# A helical minibinder against a GYD domain protein

The starting design was an 86-residue helical minibinder that lay against a largely hydrophobic, helical face of its target, a GYD domain-containing protein from Alphaproteobacteria. All structures, and all verdicts on whether a swap strengthened, weakened or maintained binding, came from computation rather than measurement.

Target sequence: MTIYISQGRYTTAAIKGMSARPEDRSEAVAELFAAAGARLISWYLTLGPYDWLIIAEAPDEPTMISAVLAAAAGGSLSDITTTVALTASDTAKAFQRAGELTQKFRSAGRADYYGVGIDSASDIQ

Starting design: MSPAELRALIERESEQAAADADAYLRRAGYTDEGERAIFRRIVRKIGRGQELTVEEIPQLVPFVSAMSRRDLHALWRQVLRVASMN

Structure prediction before any mutation:
């Protein structure tokens, strides 16, 4: 099971609907995630450029995407981004590993890089 | 844009998303028209801003799971863009 963080905005229609009929939809969203094979961990209303943030657990990216698509189907959500999240422990291991690889790469391969050069023709992608 | 023009746009974009989803499923090895028809219907519902039923939600997962990451991300962006027009 992998942790995912998703955030986004509400559509104008959703904001109007929630203002007219306020409700706690956390249980409904949790059931929807469970039906897709995911698990809703947390839901937040957020301030700033986004309106909501969720934390969920899913076995893989396709399962998480399916849960988010199902949640979006009612037309309430927009500007949705979803990313995998690592624990603080896993983050520390990732940075340590990257530091080790960068040091090896600098000591071993630097001369070959300068022999190729980055010409103007090759750096347009 | 008038409300009628917006509704027509959403309908066209939902149909296009369903057609693209069909092509992605064909690439993923789904040769059965009946199975692809189920997925196309679900994609249209999402684009039209219609909620999925409890029974439809688990049907989505195997189709999404079969796609390549590239096709899945293309479908994701397209469908969510259309859904947000509602």

The binder's I46, in helix 2, and the loop residues Q50 and L52 gathered around target A73. From helix 3, I57 nestled among target L32, A35, A36 and A70, while L60, V61 and V64 met target S66, A36 and P62, respectively. Helix 4 laid L72, W76, V79 and L80 across a patch including target I65, V68, L69 and I80. Binder R69 formed a salt bridge with target E61.

## 1. S84→N

Binder S84, near the end of helix 4, rested against S78 in a target loop. Swapping it for asparagine was computed to be unfavorable, and the starting design was retained.

The asparagine touched target T11 instead. Further along the helix, binder L72, H73 and V79 lost their respective contacts with target P62, E61 and L69, suggesting that the larger side chain changed how helix 4 was seated.

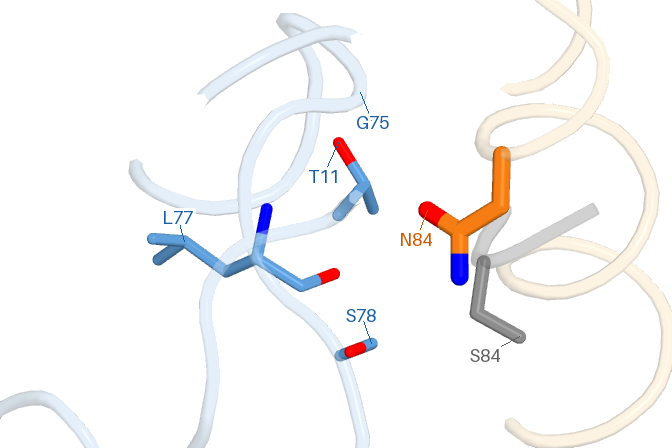
The S84→N swap, with the old side chain in gray, the new one in orange, and target T11, G75, L77 and S78 in blue. Throughout, dashed lines are the polar contacts of just the one model drawn; the text counts only contacts that most of the models share.

## 2. P58→R

This mutant put arginine in place of binder P58, a helix 3 residue that only grazed target A35. The change was computed to be favorable, making this the best design so far.

Arginine also made only glancing contact with A35, so the contacts did not explain the gain. Its charge or its compatibility with a helix may have helped.

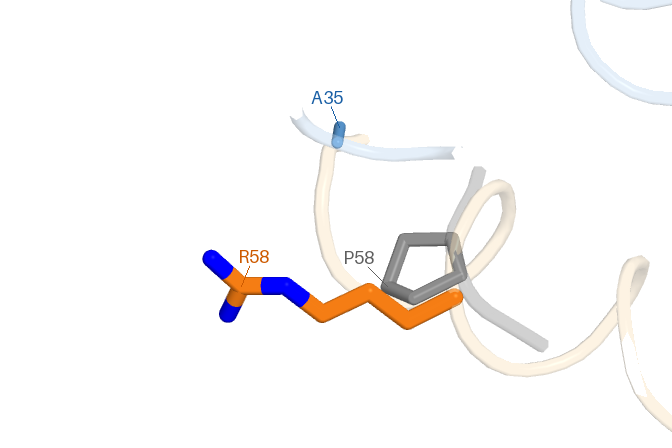
The P58→R swap, shown with target A35.

## 3. I46→K

In helix 2, binder I46 leaned on target A73. Lysine here was computed to be strongly unfavorable relative to the P58→R design and was dropped.

The mutant could not be placed reliably on the target, leaving its contacts unknown. An alanine methyl group offers nothing to compensate a charge for losing its surrounding water, which probably made lysine a poor partner.

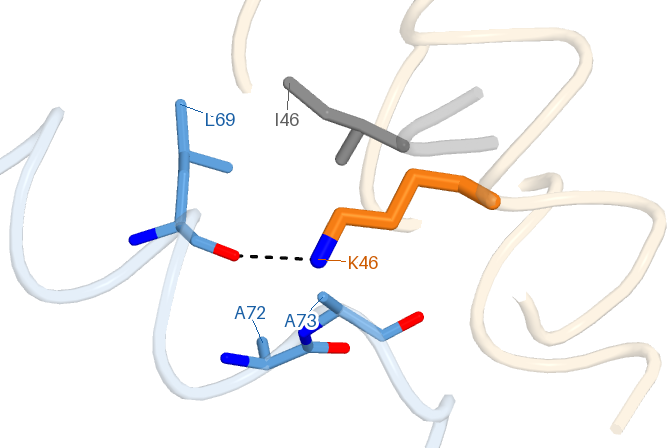
The I46→K swap with target L69, A72 and A73.

## 4. V64→Q

Binder V64, in helix 3, sat against target P62 and was replaced with glutamine. The result was computed to be highly unfavorable, so valine stayed.

No trustworthy bound arrangement emerged. One plausible reading is that the swap brought a polar amide into a site better served by hydrocarbon, with no partners for its hydrogen bonds.

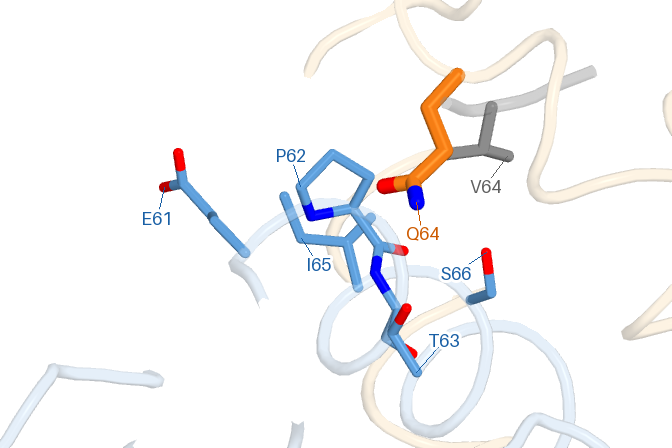
The V64→Q mutant laid onto the earlier design's pose, with target E61, P62, T63, I65 and S66.

## 5. L80→F

Phenylalanine replaced binder L80, which reached from helix 4 to target V68, L69 and I80 in the best design so far. This swap was computed to be unfavorable and was not kept.

The ring held all those contacts and added target A72, but binder S84 came away from target S78. The extra bulk may have displaced the end of the helix, offsetting any benefit from covering more hydrophobic surface.

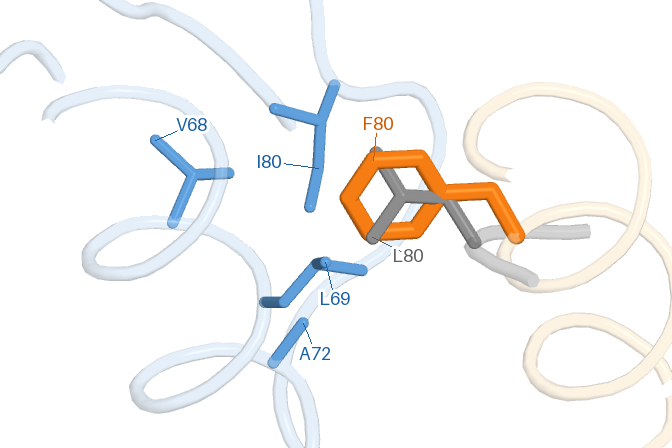
The L80→F swap with target V68, L69, A72 and I80.

## 6. V61→E

Binder V61 made a nonpolar contact from helix 3 to target A36. Introducing glutamate was computed to be very unfavorable, and the mutant was set aside.

The glutamate lay against target S66 and close to the negative charge of target D60. Binder W76 also shifted, gaining target V68 and T82 but losing L69. Charge repulsion and the loss of valine's fit against A36 probably both contributed.

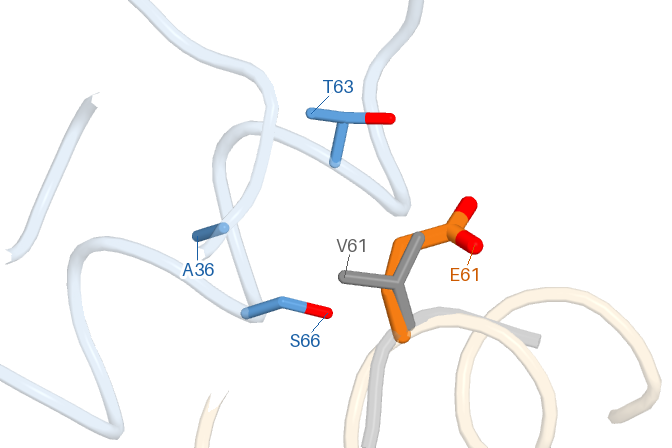
The V61→E swap with target A36, T63 and S66.

## 7. Q50→M

Binder Q50, in the loop between helices 2 and 3, shared a backbone-to-backbone hydrogen bond with target A73. Its replacement by methionine was computed to be unfavorable by a wide margin, and glutamine remained.

The predicted complex was too uncertain to interpret. Methionine has the same backbone groups, so the original contact did not explain the result. The polar side chain may have helped the loop adopt the shape needed for that bond.

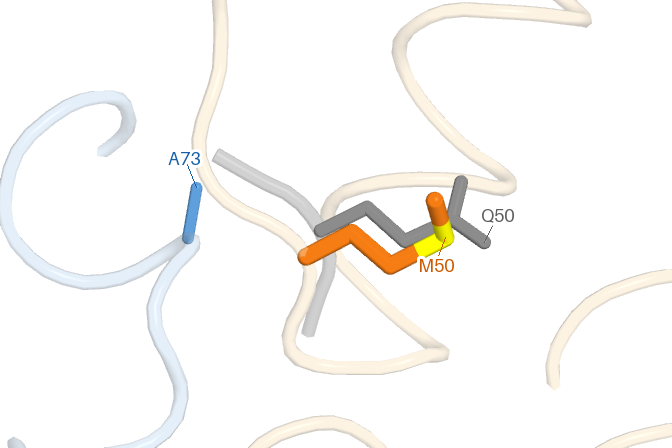
The Q50→M swap, shown with target A73.

## 8. K45→R

Here arginine took over from binder K45, a helix 2 residue that just brushed target A73. The swap was computed to be strongly unfavorable and was discarded.

Arginine kept both the positive charge and the faint contact with A73. Nothing in the contacts accounted for so large an effect from a conservative change.

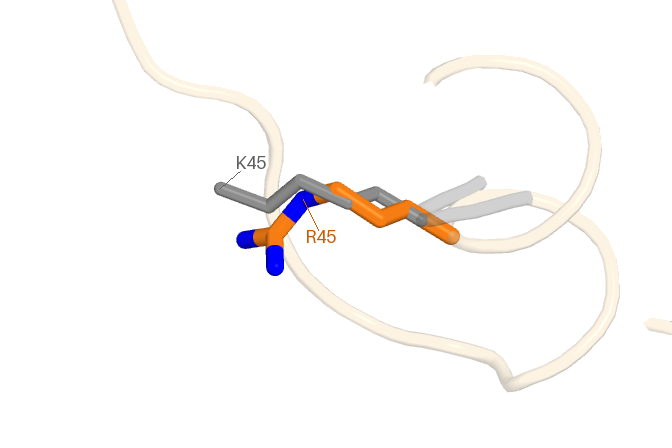
The K45→R swap, with no target residue near enough to be drawn.

## 9. I57→W

Binder I57, in helix 3, fitted among target L32, A35, A36 and A70. Tryptophan at this position was computed to be highly unfavorable, leaving the best design so far unchanged.

The mutant had no dependable placement on the target. Isoleucine had occupied a hollow between target helices, and the rigid indole ring was probably too big for it, despite also being hydrophobic.

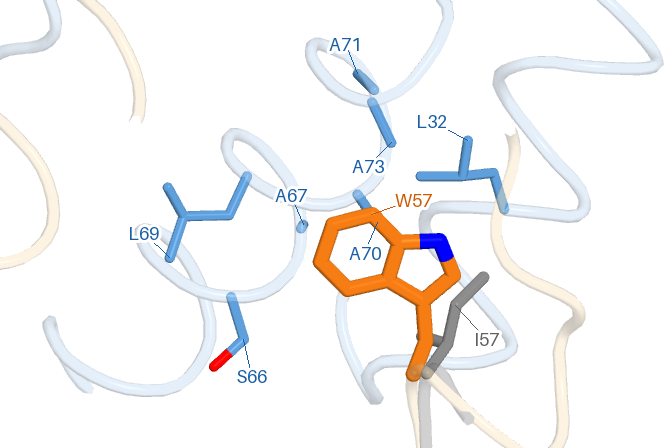
The I57→W mutant laid onto the earlier design's pose, with target residues including L32, S66, L69, A70 and A73.

## 10. V61→K

This mutant exchanged binder V61, the helix 3 partner of target A36, for lysine. It was computed to be very unfavorable, and valine was again retained.

How it would sit on the target remained unresolved. Since glutamate had also fared badly, repulsion from target D60 could hardly be the whole story. The position more likely needed a compact, uncharged side chain.

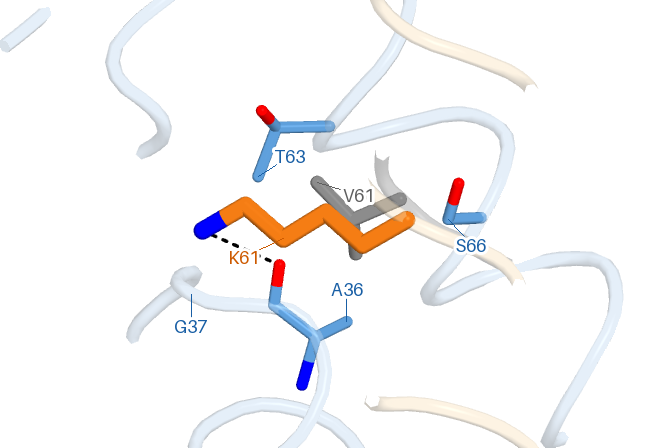
The V61→K swap with target A36, G37, T63 and S66.

## 11. H73→F

From helix 4, binder H73 formed a hydrogen bond to target E61. A swap to phenylalanine was computed to be strongly unfavorable and went no further.

The new ring scarcely reached E61, and binder V79 lost contact with target L69. Phenylalanine lacks histidine's ring nitrogens, so the missing hydrogen bond was a likely cause, perhaps along with looser seating of helix 4.

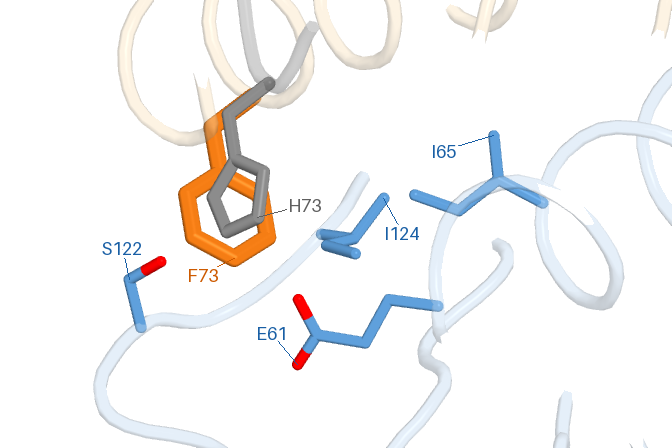
The H73→F swap with target E61, I65, S122 and I124.

## 12. E51→P

The binder's loop residue E51 lightly touched target R25, A73 and G74. With proline in its place, the mutant was computed to be far less favorable than the best design so far and was dropped.

Proline still skimmed A73 and G74 but no longer R25, and binder V79 parted from target L69. Its ring may have constrained the loop awkwardly, and any attraction between glutamate and R25 would have been lost too.

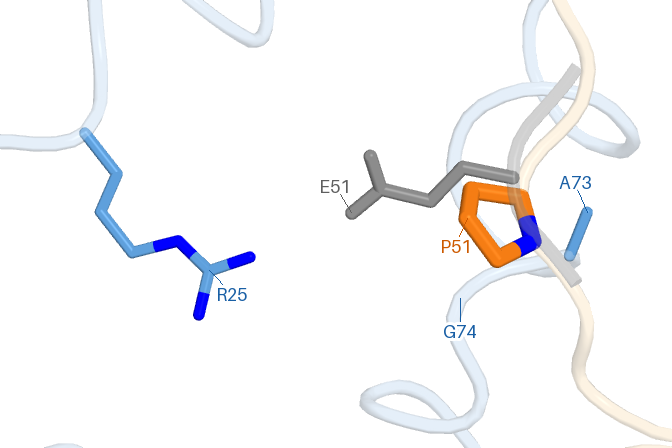
The E51→P swap with target R25, A73 and G74.

## 13. P62→E

The binder's own P62, in helix 3, had no consistent contact with the target. Changing it to glutamate was computed to be favorable, and the swap joined P58→R in the best design so far.

Glutamate made no lasting contact either, but binder V54, V61 and W76 gained contacts with target A35, S66 and V68, respectively. Proline lacks the backbone NH used in helical hydrogen bonds, so replacing it may have let helix 3 settle more closely against the target.

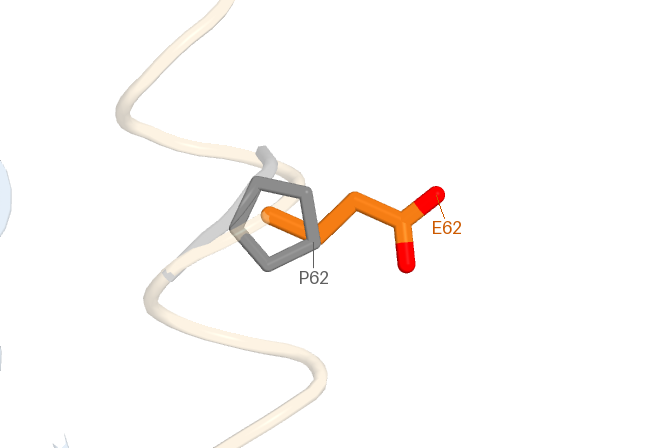
The binder's P62→E swap, with no target residue close enough to be drawn.

## 14. R58→A

Binder R58, introduced earlier in helix 3 and only marginally in contact with target A35, was shortened to alanine. The effect was computed to be highly unfavorable, so arginine stayed.

Alanine's contact with A35 was similarly faint and offered no explanation. Because alanine suits helices well, the earlier gain probably involved something particular to arginine, such as its charge or length, beyond the removal of proline.

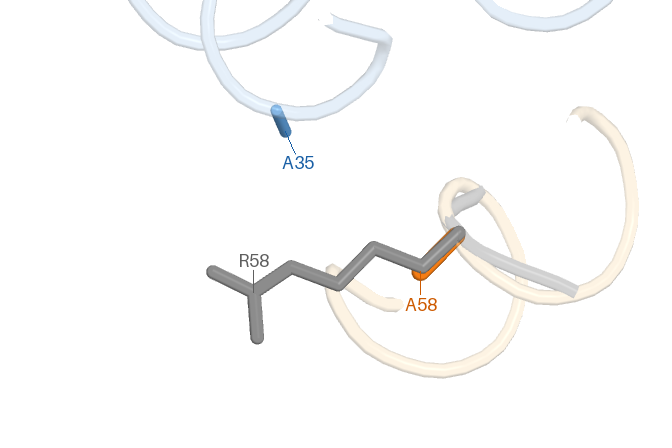
The R58→A swap, shown with target A35.

## 15. V64→L

Leucine was substituted for binder V64, which rested on target P62 from helix 3. This change was computed to be favorable and was carried forward with P58→R and P62→E.

Leucine lay against target S66 instead, and binder L72 picked up a contact with target E61. A longer nonpolar side chain may have filled the space better, and leucine also forms helices more readily than valine. Glutamine's poor showing here suggested that added length helped only if the side chain stayed hydrophobic.

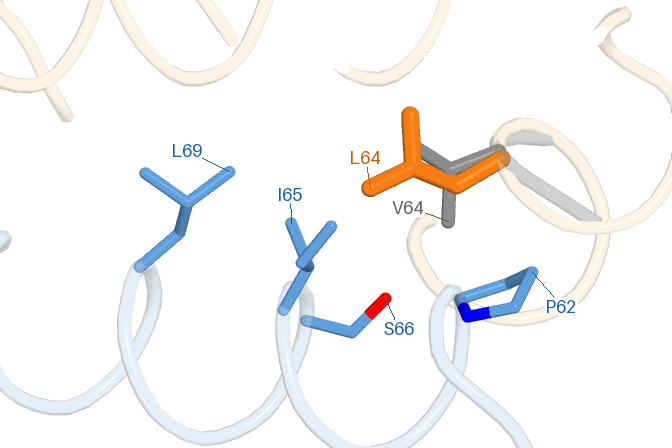
The V64→L swap with target P62, I65, S66 and L69.

## 16. N86→H

At the binder's C-terminus, N86 made slight contact with target T11 and G75. Histidine here was computed to be roughly neutral, and the best design so far kept its asparagine.

The histidine's backbone formed a hydrogen bond with that of target A13. At a chain end that was probably mobile and exposed to water, such a bond may have been worth little.

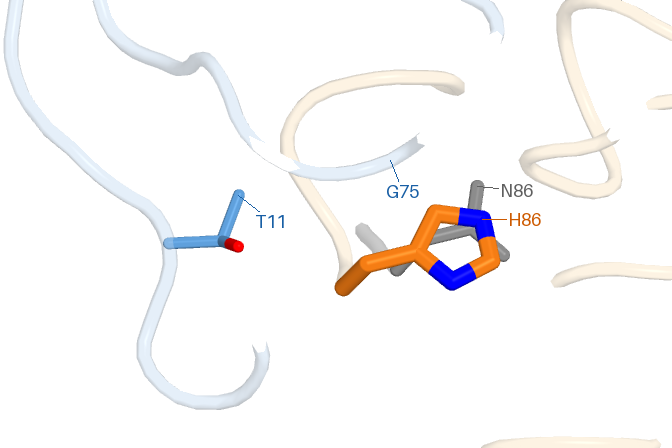
The N86→H swap with target T11 and G75.

## The final design and what the target wants

The best design overall carried P58→R, P62→E and V64→L, all in helix 3. It was computed to be far more favorable than the starting design, and its interface was predicted with confidence.

Final design: MSPAELRALIERESEQAAADADAYLRRAGYTDEGERAIFRRIVRKIGRGQELTVEEIRQLVEFLSAMSRRDLHALWRQVLRVASMN

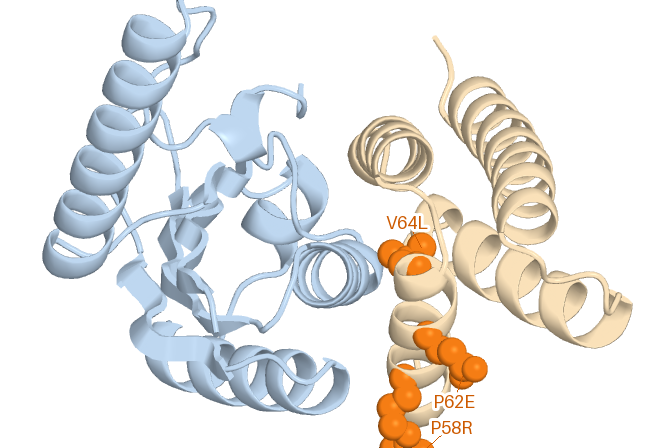
The whole final complex, with the target in pale blue, the binder in pale orange, and side chains that differ from the start as orange spheres.

The predictions favored closely fitting aliphatic side chains against the target's alanine-rich helices: isoleucine at binder positions 46 and 57, valine at 61, and leucine at 64 and 80. Binder L52, V54, L60, L72, W76 and V79 completed the modelled hydrophobic surface, though none was varied. The polar contacts came from the backbone of binder Q50 at target A73, and from binder H73 and the untested R69 at target E61. Outside the core, the predictions preferred arginine at binder position 58 and glutamate at 62, along with the original K45, Q50, E51 and S84.

The binder changes to avoid, by these predictions, were lysine at 46, either charge at 61, a polar amide at 64, aromatic bulk at 57 or 80, proline at 51, and a side chain at 73 unable to donate a hydrogen bond.